Client: How does a binder grip a site made largely of loops and rich in proline, whose side chain offers no charge and no hydrogen bonds? The target is a bacterial DUF3892 domain-containing protein, possibly just one domain of it, and the binder is a nanobody.

Target sequence: MPQQIFCINRIDHTSPHYRITHVGWPGKKIPAAQAIRNIEQKLESYFVKPPGASHFVDVIVKYREGRPYLTTEADGDKQDNLLSLPECP

Starting nanobody: QVQLQESGGGLVQAGGSLRLSCAASGYTSSIQYMGWYRQAPGKEREFVAAILWEGIIYYADSVKGRFTISRDNAKNTVYLQMNSLKPEDTAVYYCAAVGYYEPYRYYWGQGTQVTVSS

Co-folded model of the target and the binder:
């Protein structure tokens, strides 16, 4: 059931909110809002493999100012592995 | 950092077969997966097939049952066996690779033309 995410799309890299718009894997991408709904409704879970690693990290939903967003970090001090992924084609 | 070279394209009659090859060179140990995309004139590039480093395979619905992706023992070359070809399979076929090391990006070959005549 877990789905590895291989790529993201985003609207504005300089946005203070980090606007990931899509997450994807070979042959498919879905809106970030759909991925958030899937996680929160326990319909699907997602993970990434950090660059150069043999382990994986879960994708979670966090809230900032009442707005949900996707991240791989439990706190804000660590690098977010979603942001290391390439743009979806 | 990673270079991709496609081969095996050509002209074939409908119902026929072709086998595409893509050889990767450079930092090939960093490749997360390799695959194929295609683009027909006037259309957006679309996914065809991919094989992940661990052997998991993805196909587009339009090619399932007709196309087979495989990887050789060296894991530096992937193949696309295309059977039961249709005129709508006519396109430039691009090999793609995604790497684990910076830059984290898709690498693309220059493409190989496949033309399926009726």
């Amino acid at each position: 059931m877990p789905q590895q995410i291989f790529c993201i799309n985003r609207i504005d890299h300089t946005s203070p909110h980090y606007r990931i718009t899509h997450v994807g894997w070979p042959g498919k991408k879905i809106p970030a809002a759909q991925a958030i709904r899937n996680i929160e409704q326990k319909l699907e879970s997602y993970f990434v493999k950090p660059p150069g690693a043999s382990h994986f990290v879960d994708v979670i939903v966090k809230y900032r100012e009442g707005r949900p967003y996707l991240t791989t970090e439990a706190d804000g001090d660590k690098q977010d592995n979603l942001l290391s992924l390439p743009e979806c084609p | 950092q990673v270079q991709l070279q496609e081969s095996g394209g050509g002209l074939v009659q409908a119902g026929g077969s072709l086998r595409l090859s893509c050889a990767a060179s450079g930092y090939t140990s960093s490749i997360q997966y390799m695959g194929w995309y295609r683009q027909a004139p006037g259309k957006e590039r679309e996914f065809v097939a991919a094989i992940l480093w661990e052997g998991i395979i993805y196909y587009a619905d339009s090619v399932k049952g007709r196309f087979t992706i495989s990887r050789d023992n060296a894991k530096n070359t992937v193949y696309l066996q295309m059977n039961s070809l249709k005129p709508e399979d006519t396109a430039v076929y691009y090999c793609a690779a995604v790497g684990y090391y910076e830059p984290y990006r898709y690498y693309w070959g220059q493409g190989t033309q496949v033309t399926v005549s009726s």

Consultant: Such surfaces generally call for close nonpolar packing. Every structure and binding verdict here is computed, not measured. Numbering runs sequentially along each chain, with no antibody scheme. Each design is compared with the incumbent, the best so far, initially the starting nanobody.

Client: Take tyrosine 33 to tryptophan with leucine 52 to arginine. Stronger binder, weaker binder or no change?

Consultant: Weaker, by prediction. In the incumbent, both binder residues rest against the target's Phe6, and Tyr33 also meets its Pro26. The variant cannot be placed reliably, so its contacts are unknown. Extra bulk or charge may suit this nonpolar patch poorly.

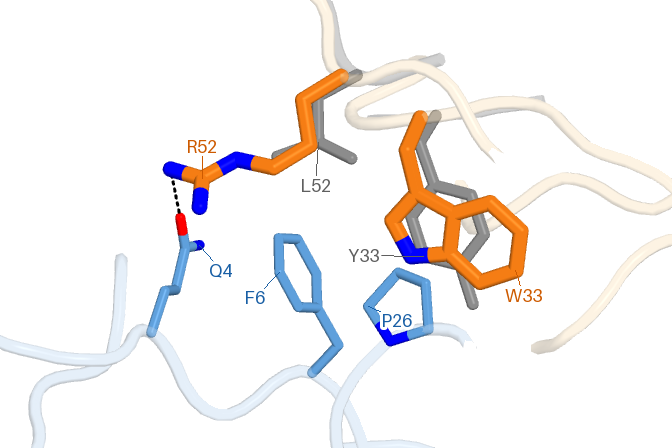
Tyrosine 33 to tryptophan and leucine 52 to arginine near target Gln4, Phe6 and Pro26, with old side chains gray, new ones orange and target residues blue. Dashes in these pictures mark polar contacts in a single prediction; the discussion ignores those that don't recur across predictions.

Client: How would binding shift with serine 30 to aspartate and glutamate 54 to aspartate?

Consultant: It is predicted to weaken. The binder's Ser30 has no stable contact, and its Glu54 only grazes target Lys49. No dependable pose emerges for the variant, and those sparse contacts don't explain the loss.

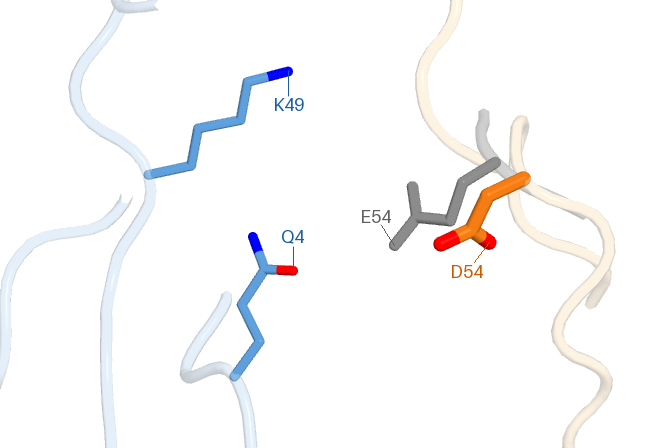
Glutamate 54 to aspartate, with target Gln4 and Lys49.

Client: Does tyrosine 58 to histidine make the binder stick better?

Consultant: No, predicted binding is worse. The binder's Tyr58, in CDR2, lies against target Pro26, while with histidine the pose is uncertain. Aromatic faces suit proline rings, and a smaller, more polar ring may offer too little in this background.

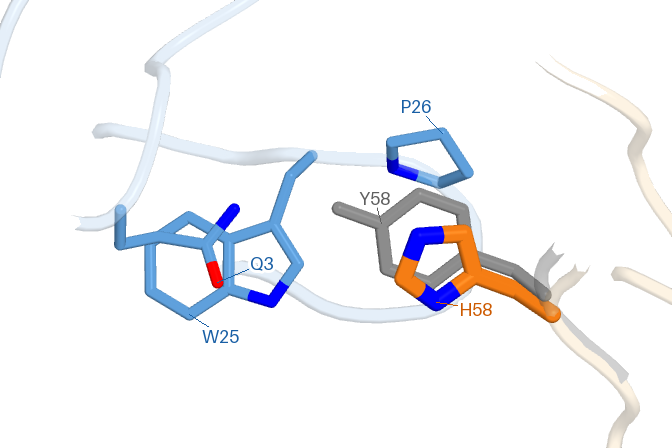
Tyrosine 58 to histidine, with target Gln3, Trp25 and Pro26.

Client: Does it hurt to combine tyrosine 58 to tryptophan, tyrosine 101 to glycine, arginine 105 to proline and tyrosine 106 to arginine?

Consultant: Yes, binding is expected to suffer. Binder Tyr58 covers target Pro26, and binder Tyr106 covers target Pro86 and Pro89; the other two only skim the surface. Losing the ring at 106 is a plausible cause, but four mutations and no trustworthy pose leave that open.

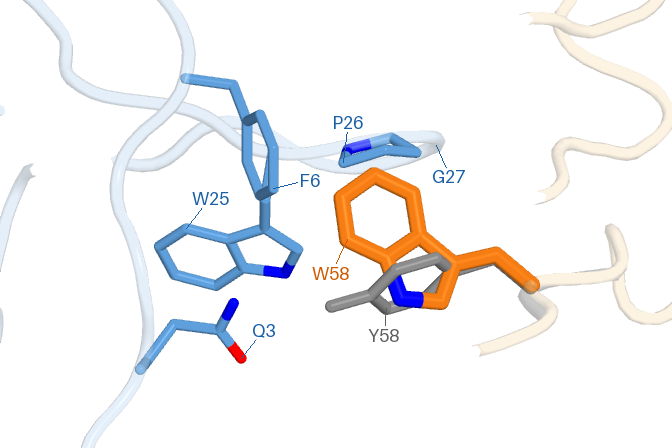
Tyrosine 58 to tryptophan, overlaid on the incumbent's pose, with target Gln3, Phe6, Trp25, Pro26 and Gly27.

Client: Characterise the effect of glutamine 32 to tryptophan with tyrosine 104 to phenylalanine.

Consultant: Unfavourable, as modelled. The binder's Gln32 touches target Phe6, and its Tyr104 touches target Pro51 and Ser84. The variant finds no convincing pose. Tryptophan might crowd position 32, though I can't separate that from the hydroxyl lost at 104.

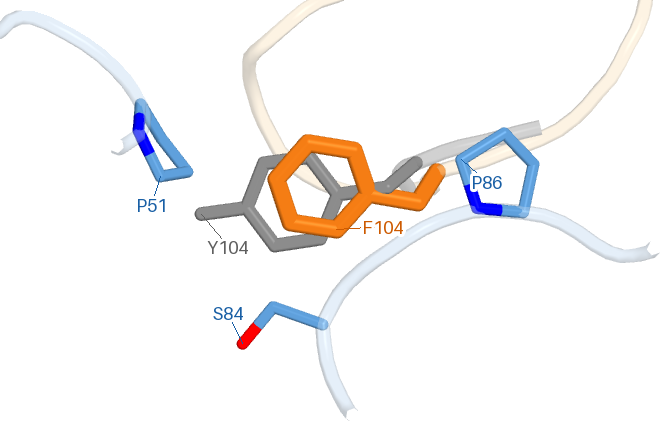
Tyrosine 104 to phenylalanine, with target Pro51, Ser84 and Pro86.

Client: If I skip serine 30 to aspartate, glycine 99 to alanine, glutamate 102 to arginine and tyrosine 104 to tryptophan, all together, do I miss a better binder?

Consultant: Yes, it is predicted to bind better and becomes the incumbent. In the binder's CDR3, Trp104 keeps target Pro51 and trades Ser84 for Leu85 and Pro86, while the binder's Tyr100 also settles onto that Pro51. The broader ring may bridge the two target loops better. The other three positions make no lasting contact before or after, but could still contribute.

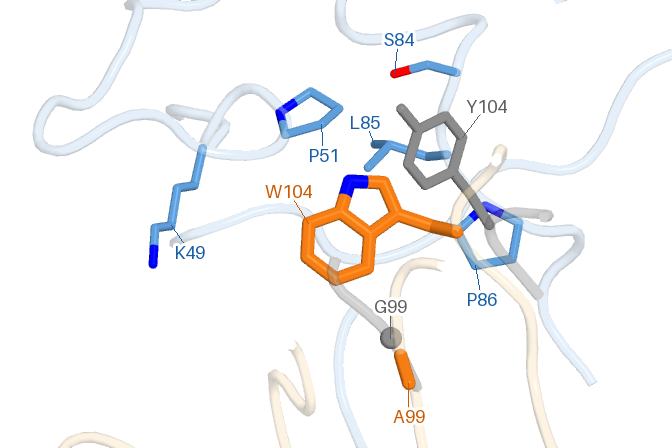
Tyrosine 104 to tryptophan and glycine 99 to alanine, with target Lys49, Pro51, Ser84, Leu85 and Pro86.

Client: Where would you sort tyrosine 100 to methionine, proline 103 to asparagine, tryptophan 104 to leucine and tyrosine 106 to aspartate: stronger, weaker or unchanged?

Consultant: Much weaker, the predictions say. This removes three binder rings that together cover target Pro51, Leu85, Pro86 and Pro89; binder Pro103 only brushes target Ser84. There is no reliable new pose, but losing so much aromatic surface is a likely reason.

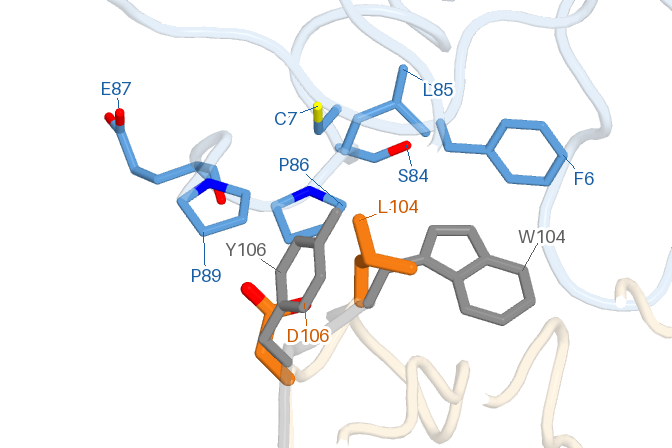
Tryptophan 104 to leucine and tyrosine 106 to aspartate, overlaid on the incumbent's pose, with target Phe6, Cys7, Ser84, Leu85, Pro86, Glu87 and Pro89.

Client: What happens to binding with valine 98 to leucine?

Consultant: It is predicted to strengthen, and this design takes over as incumbent. The binder's Val98 hardly reaches target Pro86, whereas Leu98 fits against both that proline and target Phe6. One extra carbon apparently fills a nonpolar gap, and this mutation earns the credit alone.

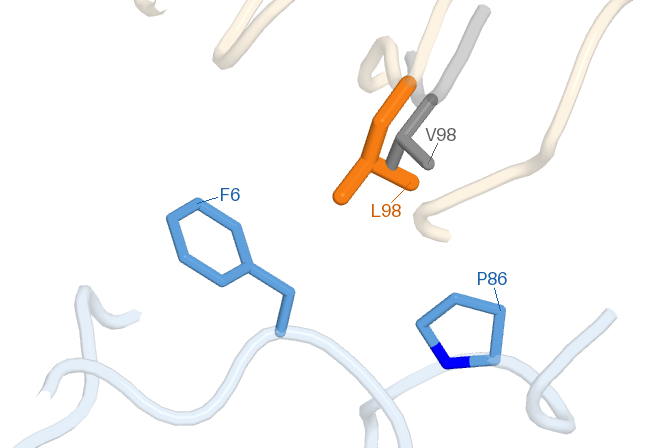
Valine 98 to leucine, with target Phe6 and Pro86.

Client: Do tyrosine 33 to histidine and tyrosine 58 to histidine improve the grip?

Consultant: No, computed binding worsens. Binder His33 keeps target Phe6 and Pro26, and binder His58 keeps that proline too. However, the incumbent's Tyr58 now forms a hydrogen bond to target Gln3, which histidine lacks. That uncompensated loss may be the cost.

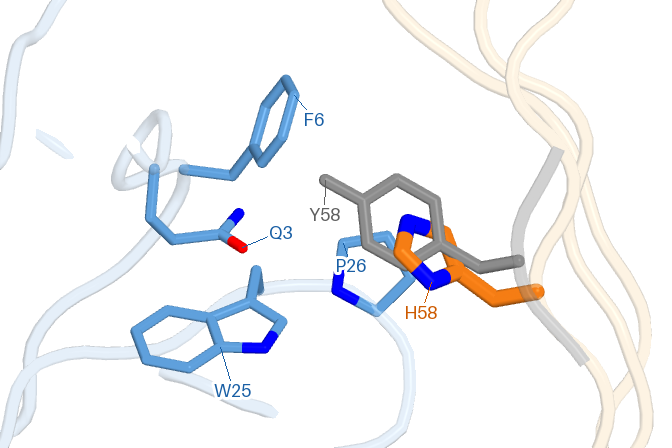
Tyrosine 58 to histidine, with target Gln3, Phe6, Trp25 and Pro26.

Client: Before I order glutamine 32 to leucine, tyrosine 33 to tryptophan, tyrosine 58 to phenylalanine and tyrosine 106 to arginine together, do they hurt binding?

Consultant: Yes, predicted binding suffers badly. The old binder residues cover target Phe6, Pro26, Pro86 and Pro89, and phenylalanine has no hydroxyl for the bond to target Gln3. With so much disturbed and the new pose unresolved, no single culprit stands out.

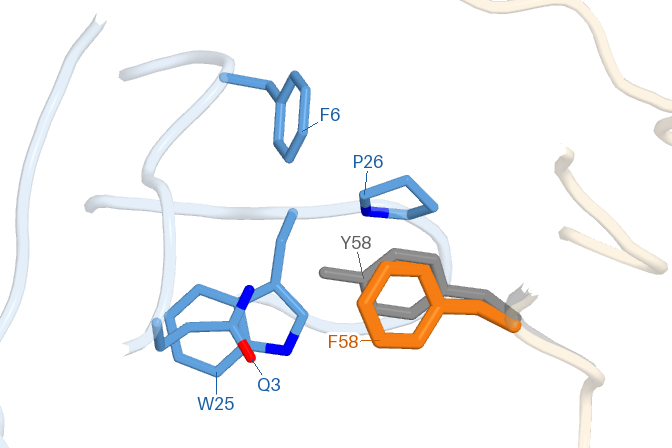
Tyrosine 58 to phenylalanine, overlaid on the incumbent's pose, with target Gln3, Phe6, Trp25 and Pro26.

Client: How would you characterise aspartate 30 to glutamine, leucine 52 to isoleucine and tyrosine 58 to leucine?

Consultant: Strongly unfavourable in the model. Binder Ile52 still meets target Phe6, and position 30 stays marginal. Binder Leu58 keeps target Pro26 but gives up the ring and the bond to target Gln3, which may matter. A new salt bridge from binder Glu54 to target Lys49 doesn't rescue the design, and the contacts only partly explain so large a drop.

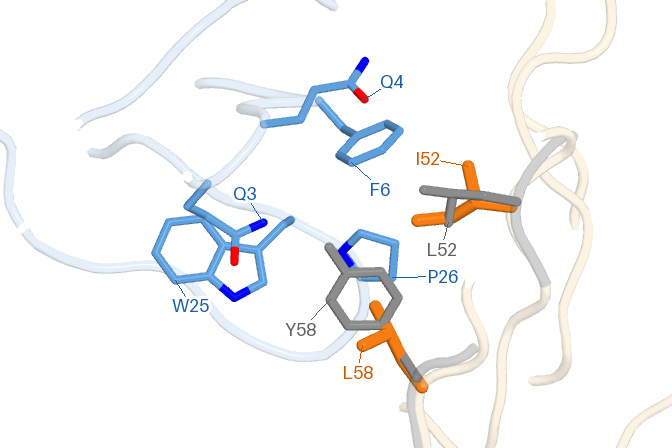
Tyrosine 58 to leucine and leucine 52 to isoleucine, with target Gln3, Gln4, Phe6, Trp25 and Pro26.

Client: Would dropping leucine 98 to phenylalanine from my panel mean missing a better binder?

Consultant: No, predicted binding declines. Binder Phe98 touches target Phe6 and Pro86, as leucine does, but binder Gln32 shifts from that Phe6 to target Lys49. Binder Trp104 gains a hydrogen bond to the same lysine's backbone. I infer that the ring overfills the gap and displaces a neighbour.

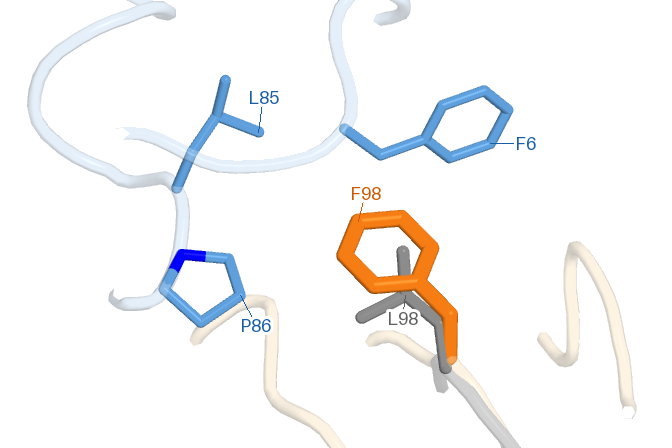
Leucine 98 to phenylalanine, with target Phe6, Leu85 and Pro86.

Client: Stronger, weaker or no change for leucine 52 to glutamine, glutamate 54 to aspartate and tyrosine 58 to histidine?

Consultant: Stronger, by prediction, making this the new incumbent. Binder Gln52 keeps target Phe6, and binder His58 keeps target Pro26 while losing the bond to Gln3. Binder position 54 loses its faint touch on target Phe56. The gain appears at the binder's unmutated Trp53, which now hydrogen-bonds to target Gln4 and lies against Lys49 and Phe56. The trio may let CDR2 settle differently, offsetting histidine's earlier cost.

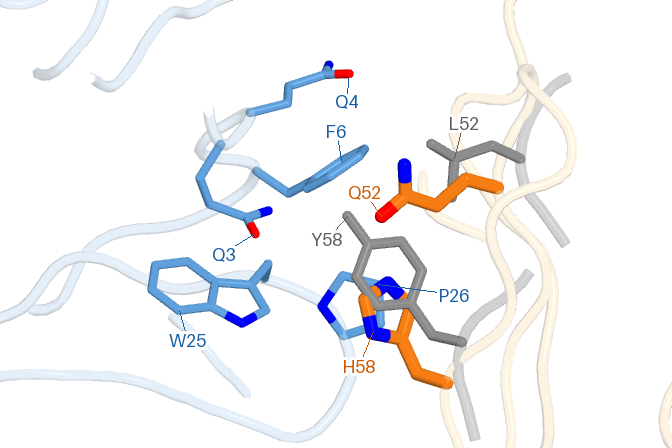
Tyrosine 58 to histidine and leucine 52 to glutamine, with target Gln3, Gln4, Phe6, Trp25 and Pro26.

Client: How would binding respond to glutamine 32 to tryptophan, glutamine 52 to phenylalanine, histidine 58 to valine and tyrosine 106 to glutamate?

Consultant: It is expected to weaken sharply. Both binder glutamines sit against target Phe6, and Gln32 also hydrogen-bonds to target Gln4. The binder's rings at 58 and 106 cover target prolines. No credible pose results, so crowding around the target's Phe6 and uncovering its prolines are only suspects.

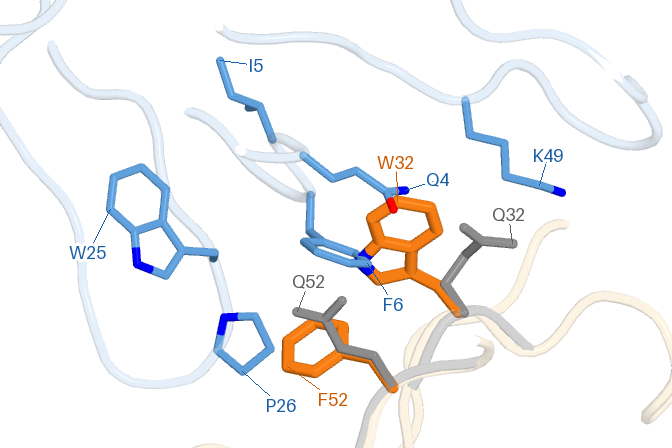
Glutamine 32 to tryptophan and glutamine 52 to phenylalanine, overlaid on the incumbent's pose, with target Gln4, Ile5, Phe6, Trp25, Pro26 and Lys49.

Client: Does the binder stick better with glutamine 52 to leucine and histidine 58 to tyrosine?

Consultant: No, modelled binding is worse. Both binder positions keep their packing, and Tyr58 regains its bond to target Gln3, but binder Trp53 loses target Gln4 and Phe56. Binder Asp54 is still present, so it seems insufficient alone to hold that tryptophan in place.

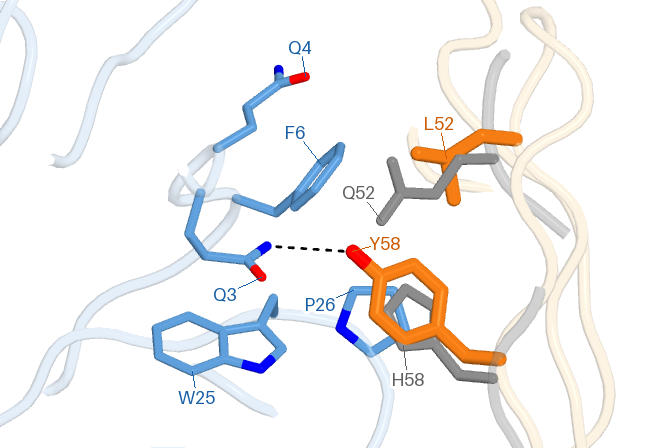
Histidine 58 to tyrosine and glutamine 52 to leucine, with target Gln3, Gln4, Phe6, Trp25 and Pro26.

Client: Is there any harm in leucine 98 to tyrosine with tyrosine 100 to lysine?

Consultant: Yes, a large predicted loss. Binder Tyr98 keeps target Pro86 but leaves Phe6 for Pro89, while binder Lys100 still touches target Pro51. The binder's Asp30 loses a hydrogen bond to the backbone of target Gly52, and its Trp104 loses target Leu85. A ring at 98 again looks too large, though the lysine may share the blame.

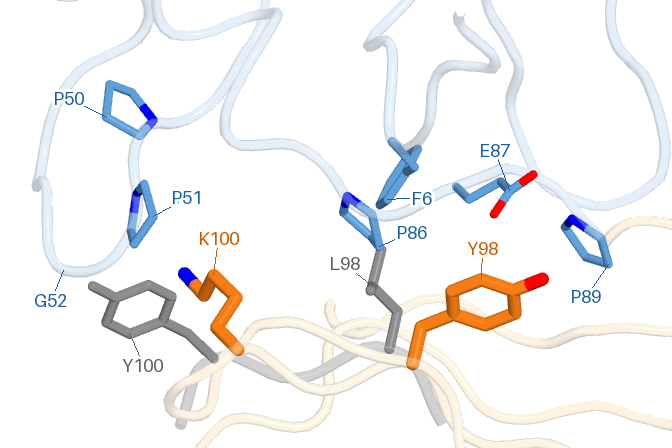
Leucine 98 to tyrosine and tyrosine 100 to lysine, with target Phe6, Pro50, Pro51, Gly52, Pro86, Glu87 and Pro89.

Client: Characterise tyrosine 33 to histidine with proline 103 to glycine.

Consultant: Favourable, as predicted, so both are carried forward. Binder His33 meets target Phe6 and Pro26 just as tyrosine does, and binder position 103 has no persistent contact either way. The contacts don't explain the gain; glycine might let CDR3 relax, but neither mutation is isolated.

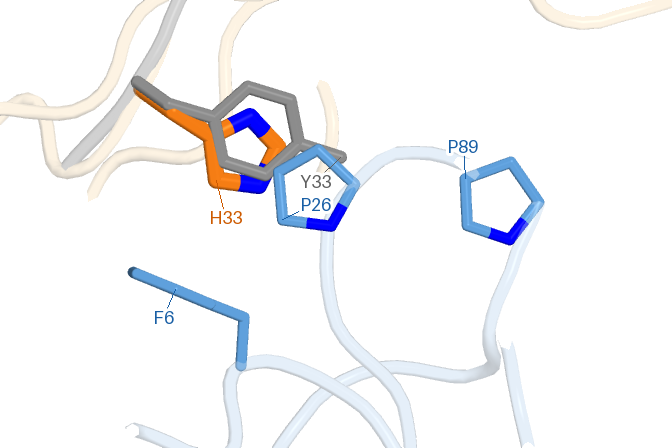
Tyrosine 33 to histidine, with target Phe6, Pro26 and Pro89.

Client: Which design is best overall?

Consultant: That last one, predicted to bind far better than the start, with a confidently modelled interface.

Final nanobody: QVQLQESGGGLVQAGGSLRLSCAASGYTSDIQHMGWYRQAPGKEREFVAAIQWDGIIHYADSVKGRFTISRDNAKNTVYLQMNSLKPEDTAVYYCAALAYYRGWRYYWGQGTQVTVSS

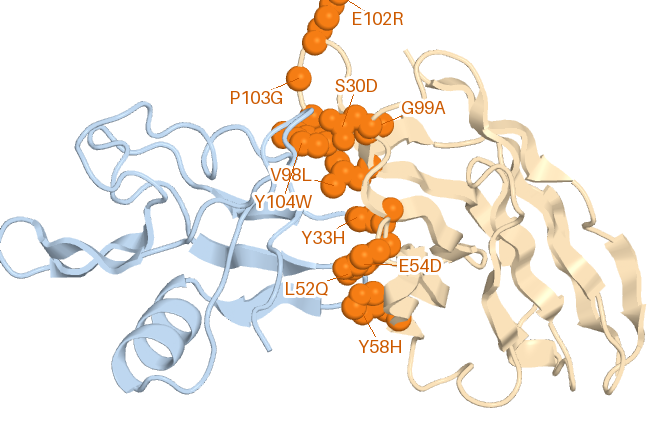
The final complex, with the target pale blue, the binder pale orange and side chains that differ from the start as orange spheres.

Client: So what does this target want from a binder?

Consultant: The predictions favour rings against its prolines. The binder's His33, Phe47 and His58 cover target Pro26. Its Tyr100 and Trp104 cover target Pro51, its Trp104 and Tyr106 target Pro86, and its Tyr37, Tyr106 and Trp108 target Pro89.

Around target Phe6 they favour moderate size: binder Gln32, His33, Gln52 and Leu98, the last outdoing both valine and phenylalanine. Hydrogen bonds complete the interface, from binder Gln32 and Trp53 to target Gln4, and from binder Asp30 to the backbone of target Gly52. Binder His58 is favoured only alongside Gln52 and Asp54.

They argue against rings at binder position 98. They also discourage tryptophan at 32 or 33, charge at 106 and nonaromatic residues at 58, 100 or 104, although those all appear only alongside other mutations.